Student: The target is a DUF5615 domain-containing protein from Chloroflexota, and the binder is a nanobody, numbered sequentially along its chain.

Target: MKEEDNKTPPKLLLDEHIWLYLAKLLREQGFDVTHVNEVDLVATPDNKIMEYAISKKMAVVTFNIKDYIPLAIQYVEDGKEHYGVVVSKELSRGELQKRVIKLLKNVTAEELMNSVRYL

Starting nanobody: QVQLVESGGGLVQAGGSLRLSCAASGSVSSIVIMGWYRQAPGKERELVAAILLADGTTYYADSVKGRFTISRDNAKNTVYLQMNSLKPEDTAVYYCAAQASNRKSLYWGQGTQVTVSS

This is the structural model for those sequences.
């Protein structure tokens, strides 16, 4: 019997610049992934997207490193919890899919809480 | 689990330069962001600059853009803040801070005083 492995994959909220179809593709594989377009958050300020993600216990996945780094740091400084921020430069659709799947398979929701990760 | 040690503060004339250093030790592999805050007398602490350790992406407050540069020496687990064209309003205690992936709060150094005289 291998060691107990009861880790839960993170829930993801993909920001508006990420390939929309990726969310549907990952849900078909059993992951909990939502795109901001699917919940009417396109053109919504980053702090409101962060609030929504927190309300649903989701990590935000974004190409907008500049705006999300200070936001995530402010949450930690204020003693507020968040469920993770995953940042990346823009990637091809294939490379993006590969890295997001790797994240979902190798990082738990618990490990991603209150952290910033590079995709 | 992470210790941050700052150095490089001091007194400098307006227009001058200083370089701050922050050496990290302990569980350094868990650190995802390092940065510098400052707090002037009577003011709230503000984020000055930050660097994402994975790829070196940087952030700067508007008040320091073009004058301050944050950088990292991977071999020494150290970040630097090069401060050029210093102004009296840059006078503050400068704190190194680090965000680790498994922690709700930042790790903080004890601060180093920077004083810019006119």
């Amino acid at each position: 019997m291998k060691e107990e492995d009861n880790k839960t994959p993170p829930k993801l909220l993909l920001d508006e610049h990420i390939w929309l179809y990726l969310a549907k593709l990952l849900r078909e594989q059993g992951f909990d992934v939502t795109h901001v377009n699917e919940v009417d958050l396109v053109a919504t300020p980053d702090n409101k997207i962060m609030e929504y993600a927190i309300s649903k216990k989701m990590a935000v996945v974004t190409f907008n490193i500049k705006d999300y780094i200070p936001l995530a740091i402010q949450y930690v400084e204020d003693g507020k919890e968040h469920y993770g921020v995953v940042v990346s430069k823009e990637l091809s659709r294939g490379e993006l899919q590969k890295r997001v799947i790797k994240l979902l398979k190798n990082v738990t929701a618990e490990e991603l809480m209150n952290s910033v990760r590079y995709l | 689990q992470v210790q941050l040690v700052e150095s490089g503060g001091g007194l400098v004339q307006a227009g001058g330069s200083l370089r701050l250093s922050c050496a990290a030790s302990g569980s350094v592999s868990s650190i995802v962001i390092m940065g510098w805050y400052r707090q002037a007398p009577g003011k709230e602490r503000e984020l000055v600059a930050a660097i994402l350790l994975a790829d070196g992406t940087t952030y700067y407050a508007d008040s320091v853009k073009g004058r301050f540069t944050i950088s990292r020496d991977n071999a020494k687990n150290t970040v630097y803040l090069q401060m050029n064209s210093l102004k009296p309003e840059d006078t503050a205690v400068y704190y190194c801070a680090a965000q680790a992936s498994n922690r709700k709060s930042l790790y903080w150094g004890q601060g180093t005083q920077v004083t810019v005289s006119s």

What is the site like?

Tutor: It spans a helical stretch from target I65 to E77, the following loop, and residues E110 to Y118, which end in a strand. All structures and outcomes here come from computation, with nothing measured experimentally.

Student: What does S101G do in the nanobody's CDR3?

Tutor: It ranks far better than the start and becomes the baseline. The starting nanobody has no reliable placement, whereas this mutant settles with G101 grazing target S115. So faint a contact explains little; glycine may permit a loop shape that serine disfavors.

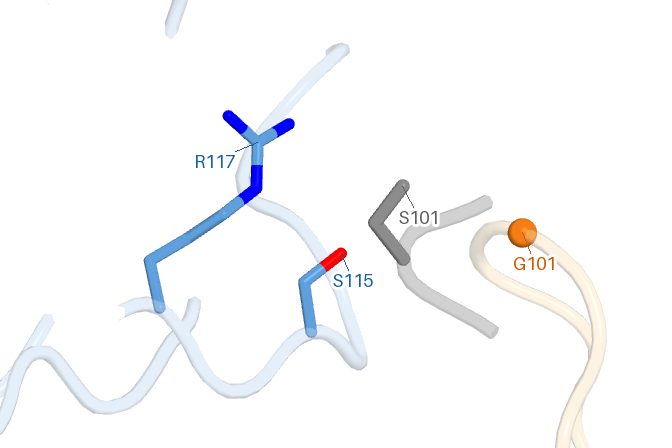
S101G near target S115 and R117, with the old side chain gray, the new one orange and target residues blue. Here and below, any dashes link polar atoms that lie close in one sampled model; the description keeps to bonds found in a majority of the models.

Student: And L52F/N102V, in CDR2 and CDR3?

Tutor: The pair is predicted to be strongly deleterious. L52 rests against target V116 and N102 makes a backbone hydrogen bond to target N114, but the mutant has no dependable pose. Either substitution could be responsible.

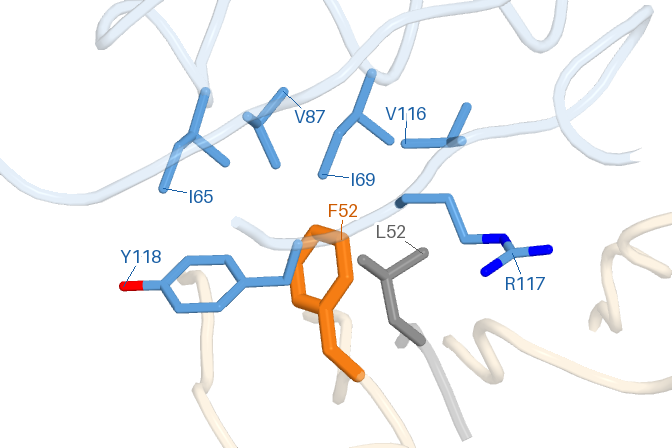
L52F amid target I65, I69, V87, V116, R117 and Y118.

Student: What about A50L in CDR2?

Tutor: It is much less likely to bind, by the model. A50 lightly touches target I69 and I73, and with leucine the docking becomes uncertain. Those neighbors are hydrophobic, so the problem is probably size.

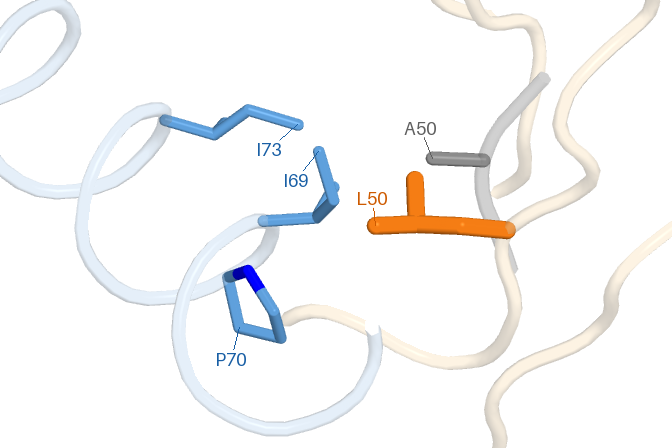
A50L beside target I69, P70 and I73.

Student: How does Y59D/S105F, in CDR2 and CDR3, fare?

Tutor: It ranks far worse, with no convincing pose. In the baseline, Y59 lies against target K66, I69 and P70, while S105 brushes target V76. Exchanging a ring for a carboxylate could cost packing, but the bulky phenylalanine might also interfere.

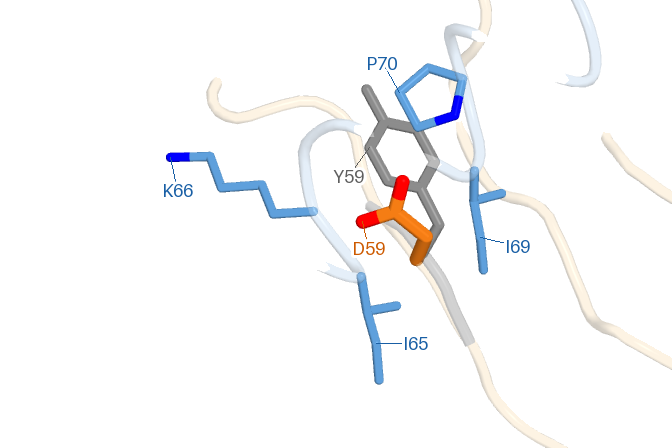
Y59D laid onto the baseline pose, with target I65, K66, I69 and P70.

Student: What happens with Q99R in CDR3?

Tutor: The prediction is strongly deleterious. Q99 packs against target V76 and hydrogen-bonds to the backbone of target N114. The mutant finds no clear placement, perhaps because the longer, charged arginine cannot fit that arrangement.

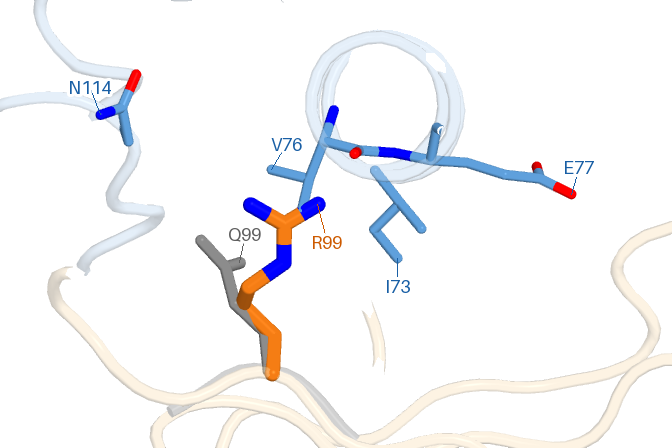
Q99R laid onto the baseline pose, with target I73, V76, E77 and N114.

Student: And A50R?

Tutor: It ranks far worse. Alanine's light contact with target I69 and I73 gives way to an unsettled complex. Since both leucine and arginine have this effect, limited room is a plausible cause.

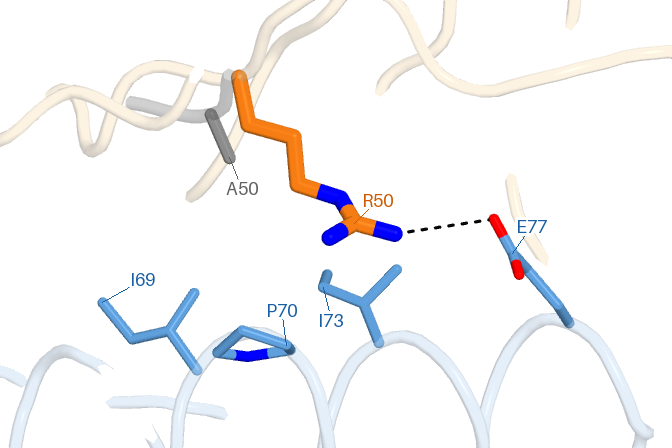
A50R near target I69, P70, I73 and E77.

Student: What does R103D do in CDR3?

Tutor: By the model, binding becomes much less likely. R103 only skims target V76 and N114, yet aspartate leaves no reliable pose. The charge is reversed, but these contacts do not explain so large an effect.

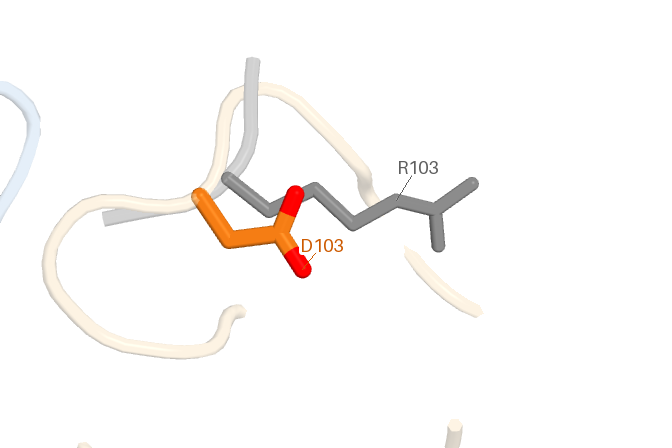
R103D, with no target residue close enough to draw.

Student: How about L106P, also in CDR3?

Tutor: It is predicted to be highly deleterious. L106 leans on target V76 and E77, and the mutant lacks a trustworthy pose. Proline shortens the side chain's reach and constrains the backbone, and either might matter.

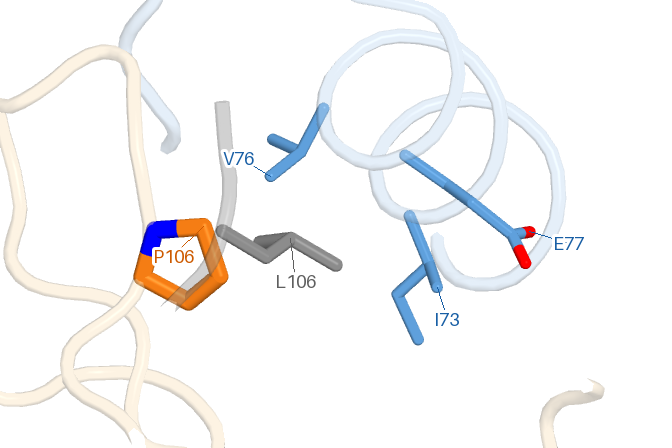
L106P beside target I73, V76 and E77.

Student: What about T57V in CDR2?

Tutor: It ranks far better and joins S101G in the baseline. Both residues pack against target I65 and Y118, while binder W108 loses its contact with target E77. Valine replaces a hydroxyl with a methyl, which probably suits this nonpolar patch without demanding more room.

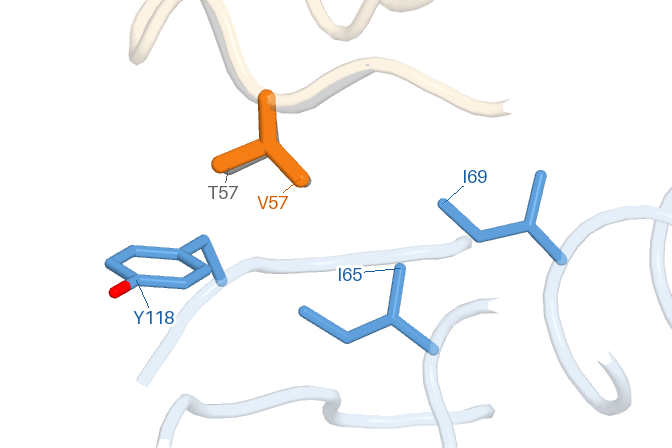
T57V beside target I65, I69 and Y118.

Student: And Q99N?

Tutor: This mutant ranks far worse. The shorter amide only grazes target V76 and N114, losing glutamine's hydrogen bond. Binder N102 also loses its hydrogen bonds to target E110 and N114, although binder L52 gains packing on target I69. Shortening may unsettle CDR3 in this background.

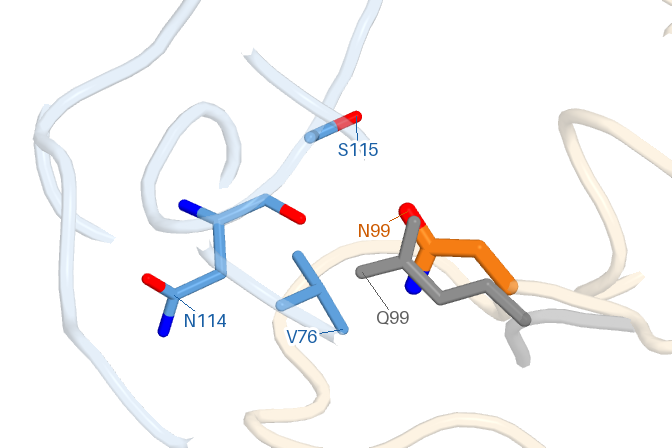
Q99N near target V76, N114 and S115.

Student: How does L52I fare?

Tutor: The model makes it much less likely to bind. Leucine contacts target V116, whereas isoleucine contacts target I69 instead. The side chains are equal in size, so branching seems to matter, perhaps for reaching the strand.

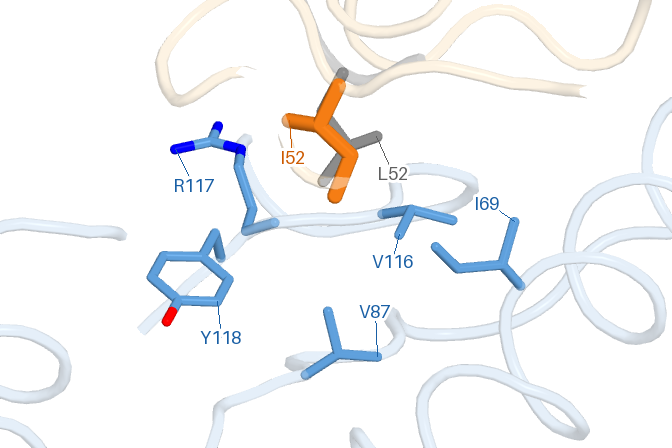
L52I amid target I69, V87, V116, R117 and Y118.

Student: What about D55S/Q99N, in CDR2 and CDR3?

Tutor: The pair is predicted to be beneficial, and both substitutions enter the baseline. S55 packs against target Y118 as aspartate does; N99 keeps the packing on target V76 but lacks glutamine's hydrogen bond. Since Q99N alone ranks far worse, D55S makes the difference here. Removing a charge beside the aromatic ring may help, though the contacts do not establish why.

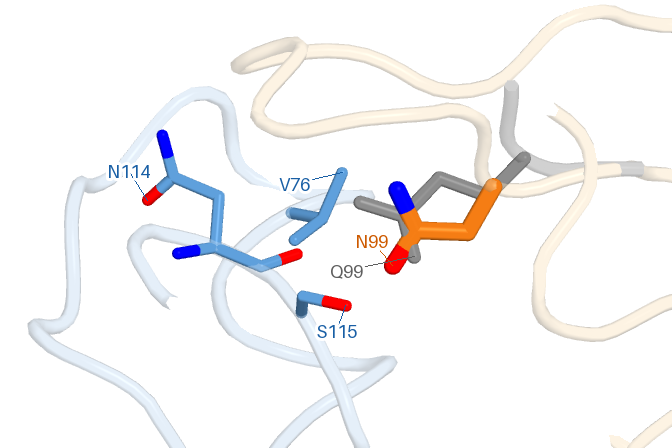
Q99N in the double mutant, with target V76, N114 and S115.

Student: And R103H/S105G in CDR3?

Tutor: It ranks worse. H103 loses arginine's light touch on target V76 and N114, while G105 brushes target G79 as well as V76. Binder I33, L106 and W108 gain packing, but N102 loses its hydrogen bond to the target E110 backbone and its packing on M113. Those losses may outweigh the gains, and neither substitution can be singled out.

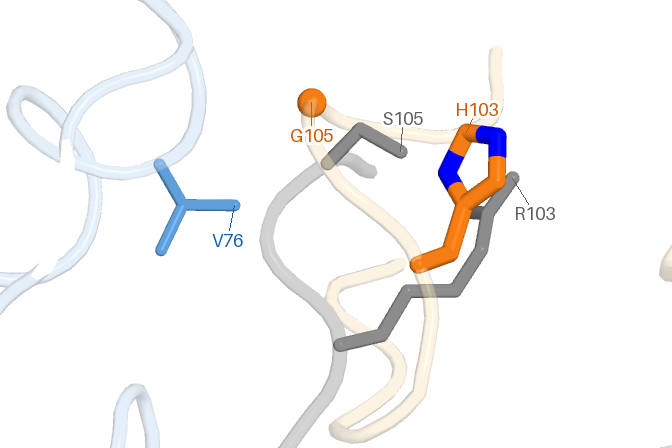
R103H/S105G with target V76.

Student: What does N99R/R103K do?

Tutor: It is predicted to be strongly deleterious. The baseline has N99 against target V76 and R103 grazing V76 and N114; the mutant has no settled placement. That echoes Q99R, although lysine could contribute despite preserving the charge.

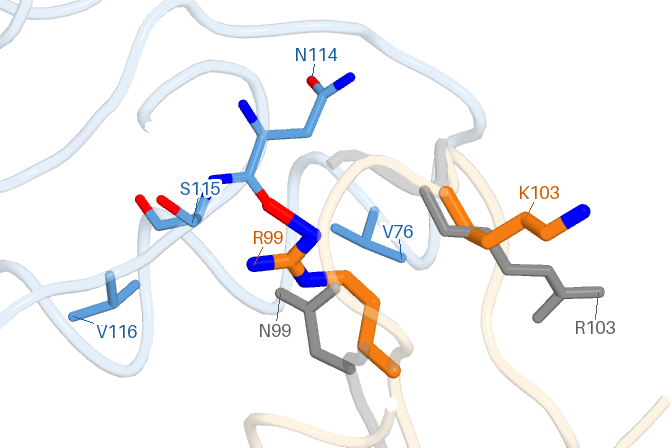
N99R/R103K near target V76, N114, S115 and V116.

Student: How about Y59R?

Tutor: Binding is far less likely, by the model. Y59 covers target I69 and P70, and with arginine no convincing pose emerges. A flexible, charged chain is probably a poor replacement for a flat ring on this nonpolar surface.

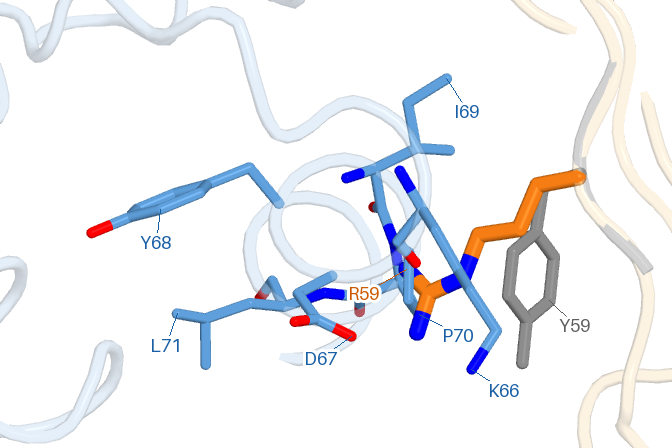
Y59R laid onto the baseline pose, with target K66 through L71.

Student: And Y59I?

Tutor: It also ranks far worse. Isoleucine still meets target I69 and P70, and binder I33 gains packing on target V116, so the contacts do not explain the drop. Tyrosine's shape or hydroxyl may supply something that hydrophobicity alone cannot.

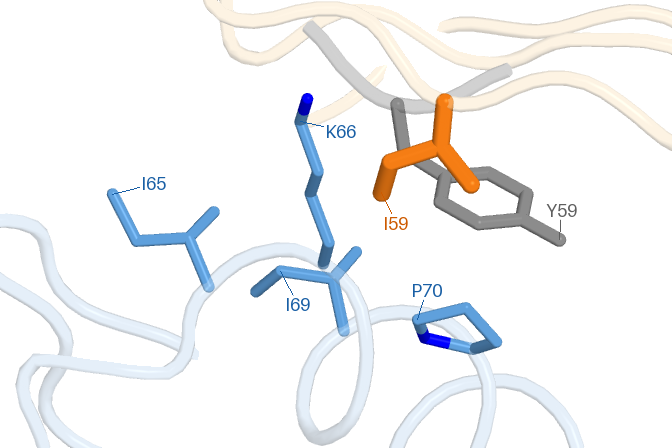
Y59I beside target I65, K66, I69 and P70.

Student: What happens with R103N?

Tutor: It is predicted to be deleterious. Asparagine skims target V76 and N114 just as arginine does. With contacts unchanged, arginine's charge or its influence on the loop is only a possible explanation.

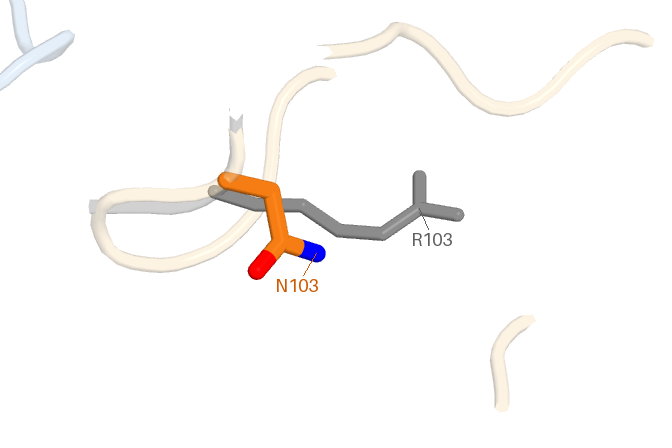
R103N, with no target residue near enough to show.

Student: How does R103P/S105A fare?

Tutor: It ranks worse. P103 has no persistent target contact, and A105 keeps serine's light touch on target V76. Binder G101 and K104 gain hydrogen bonds to target N114 and G79, respectively, but N102 lets go of target E110 and M113, and V57 of target I65. The loop may be rearranging in response to either substitution.

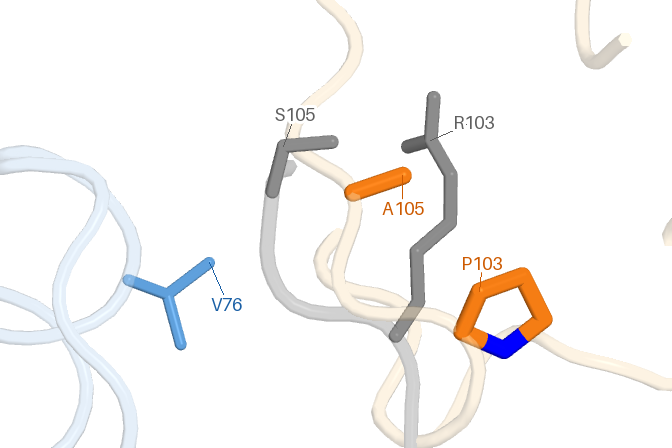
R103P/S105A with target V76.

Student: And R103Y?

Tutor: This mutant is much less likely to bind, by the model. Tyrosine keeps none of arginine's faint contacts, and binder N102 loses its interactions with target E110, M113 and N114. This suggests that position 103 acts partly by positioning its neighbor.

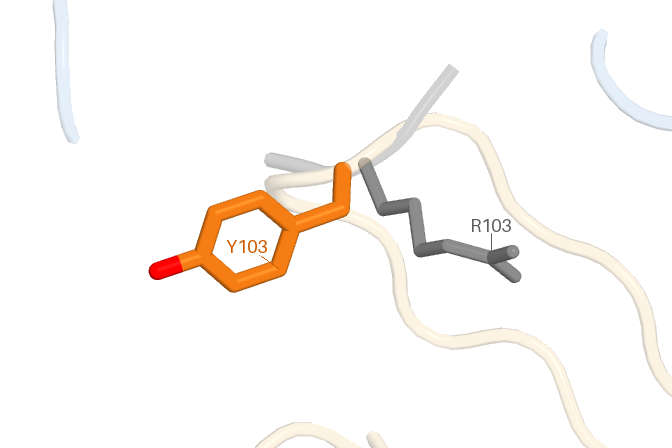
R103Y, with no target residue within drawing range.

Student: Which design is best overall?

Tutor: The one carrying D55S/T57V/Q99N/S101G, which ranks far better than the start and has a confidently predicted interface.

Final nanobody: QVQLVESGGGLVQAGGSLRLSCAASGSVSSIVIMGWYRQAPGKERELVAAILLASGVTYYADSVKGRFTISRDNAKNTVYLQMNSLKPEDTAVYYCAANAGNRKSLYWGQGTQVTVSS

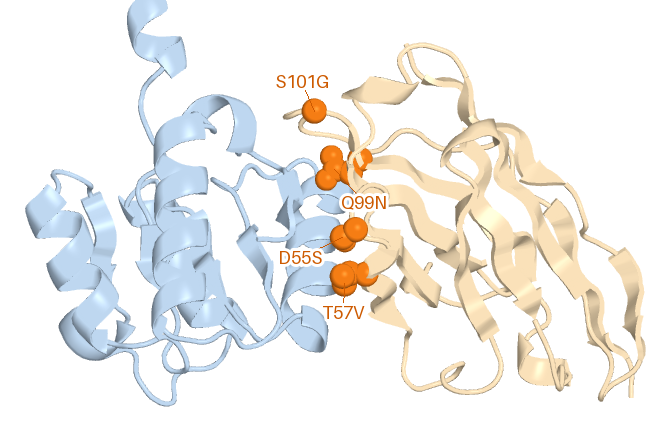
The final complex, with the target pale blue, the binder pale orange and side chains that differ from the start as orange spheres.

Student: What does this target want from a binder?

Tutor: The predictions favor closely fitted nonpolar side chains in CDR2: L52 against target I69, V116 and Y118, V57 against I65 and Y118, and aromatic Y59 over I69 and P70. They also favor a small residue at binder position 50 and, alongside N99, neutral serine at 55.

In CDR3, they favor glycine at 101, an amide at 99 against target V76, leucine at 106 against V76 and E77, and arginine at 103 despite its scant contact. N102 engages target E110, M113 and N114, while K104 lies along target G79 to E81.

Elsewhere, binder I33 and L47 cover target I73, binder Y37 and R45 meet target E77 with a hydrogen bond and a salt bridge, and binder D62 pairs with target K66, though no mutant probes these positions.

The predictions disfavor bulk at binder position 50, arginine at 99, proline at 106, and replacing Y59 or R103. Even conservative substitutions need care: L52I ranks far worse, and the outcome with Q99N depends on what accompanies it.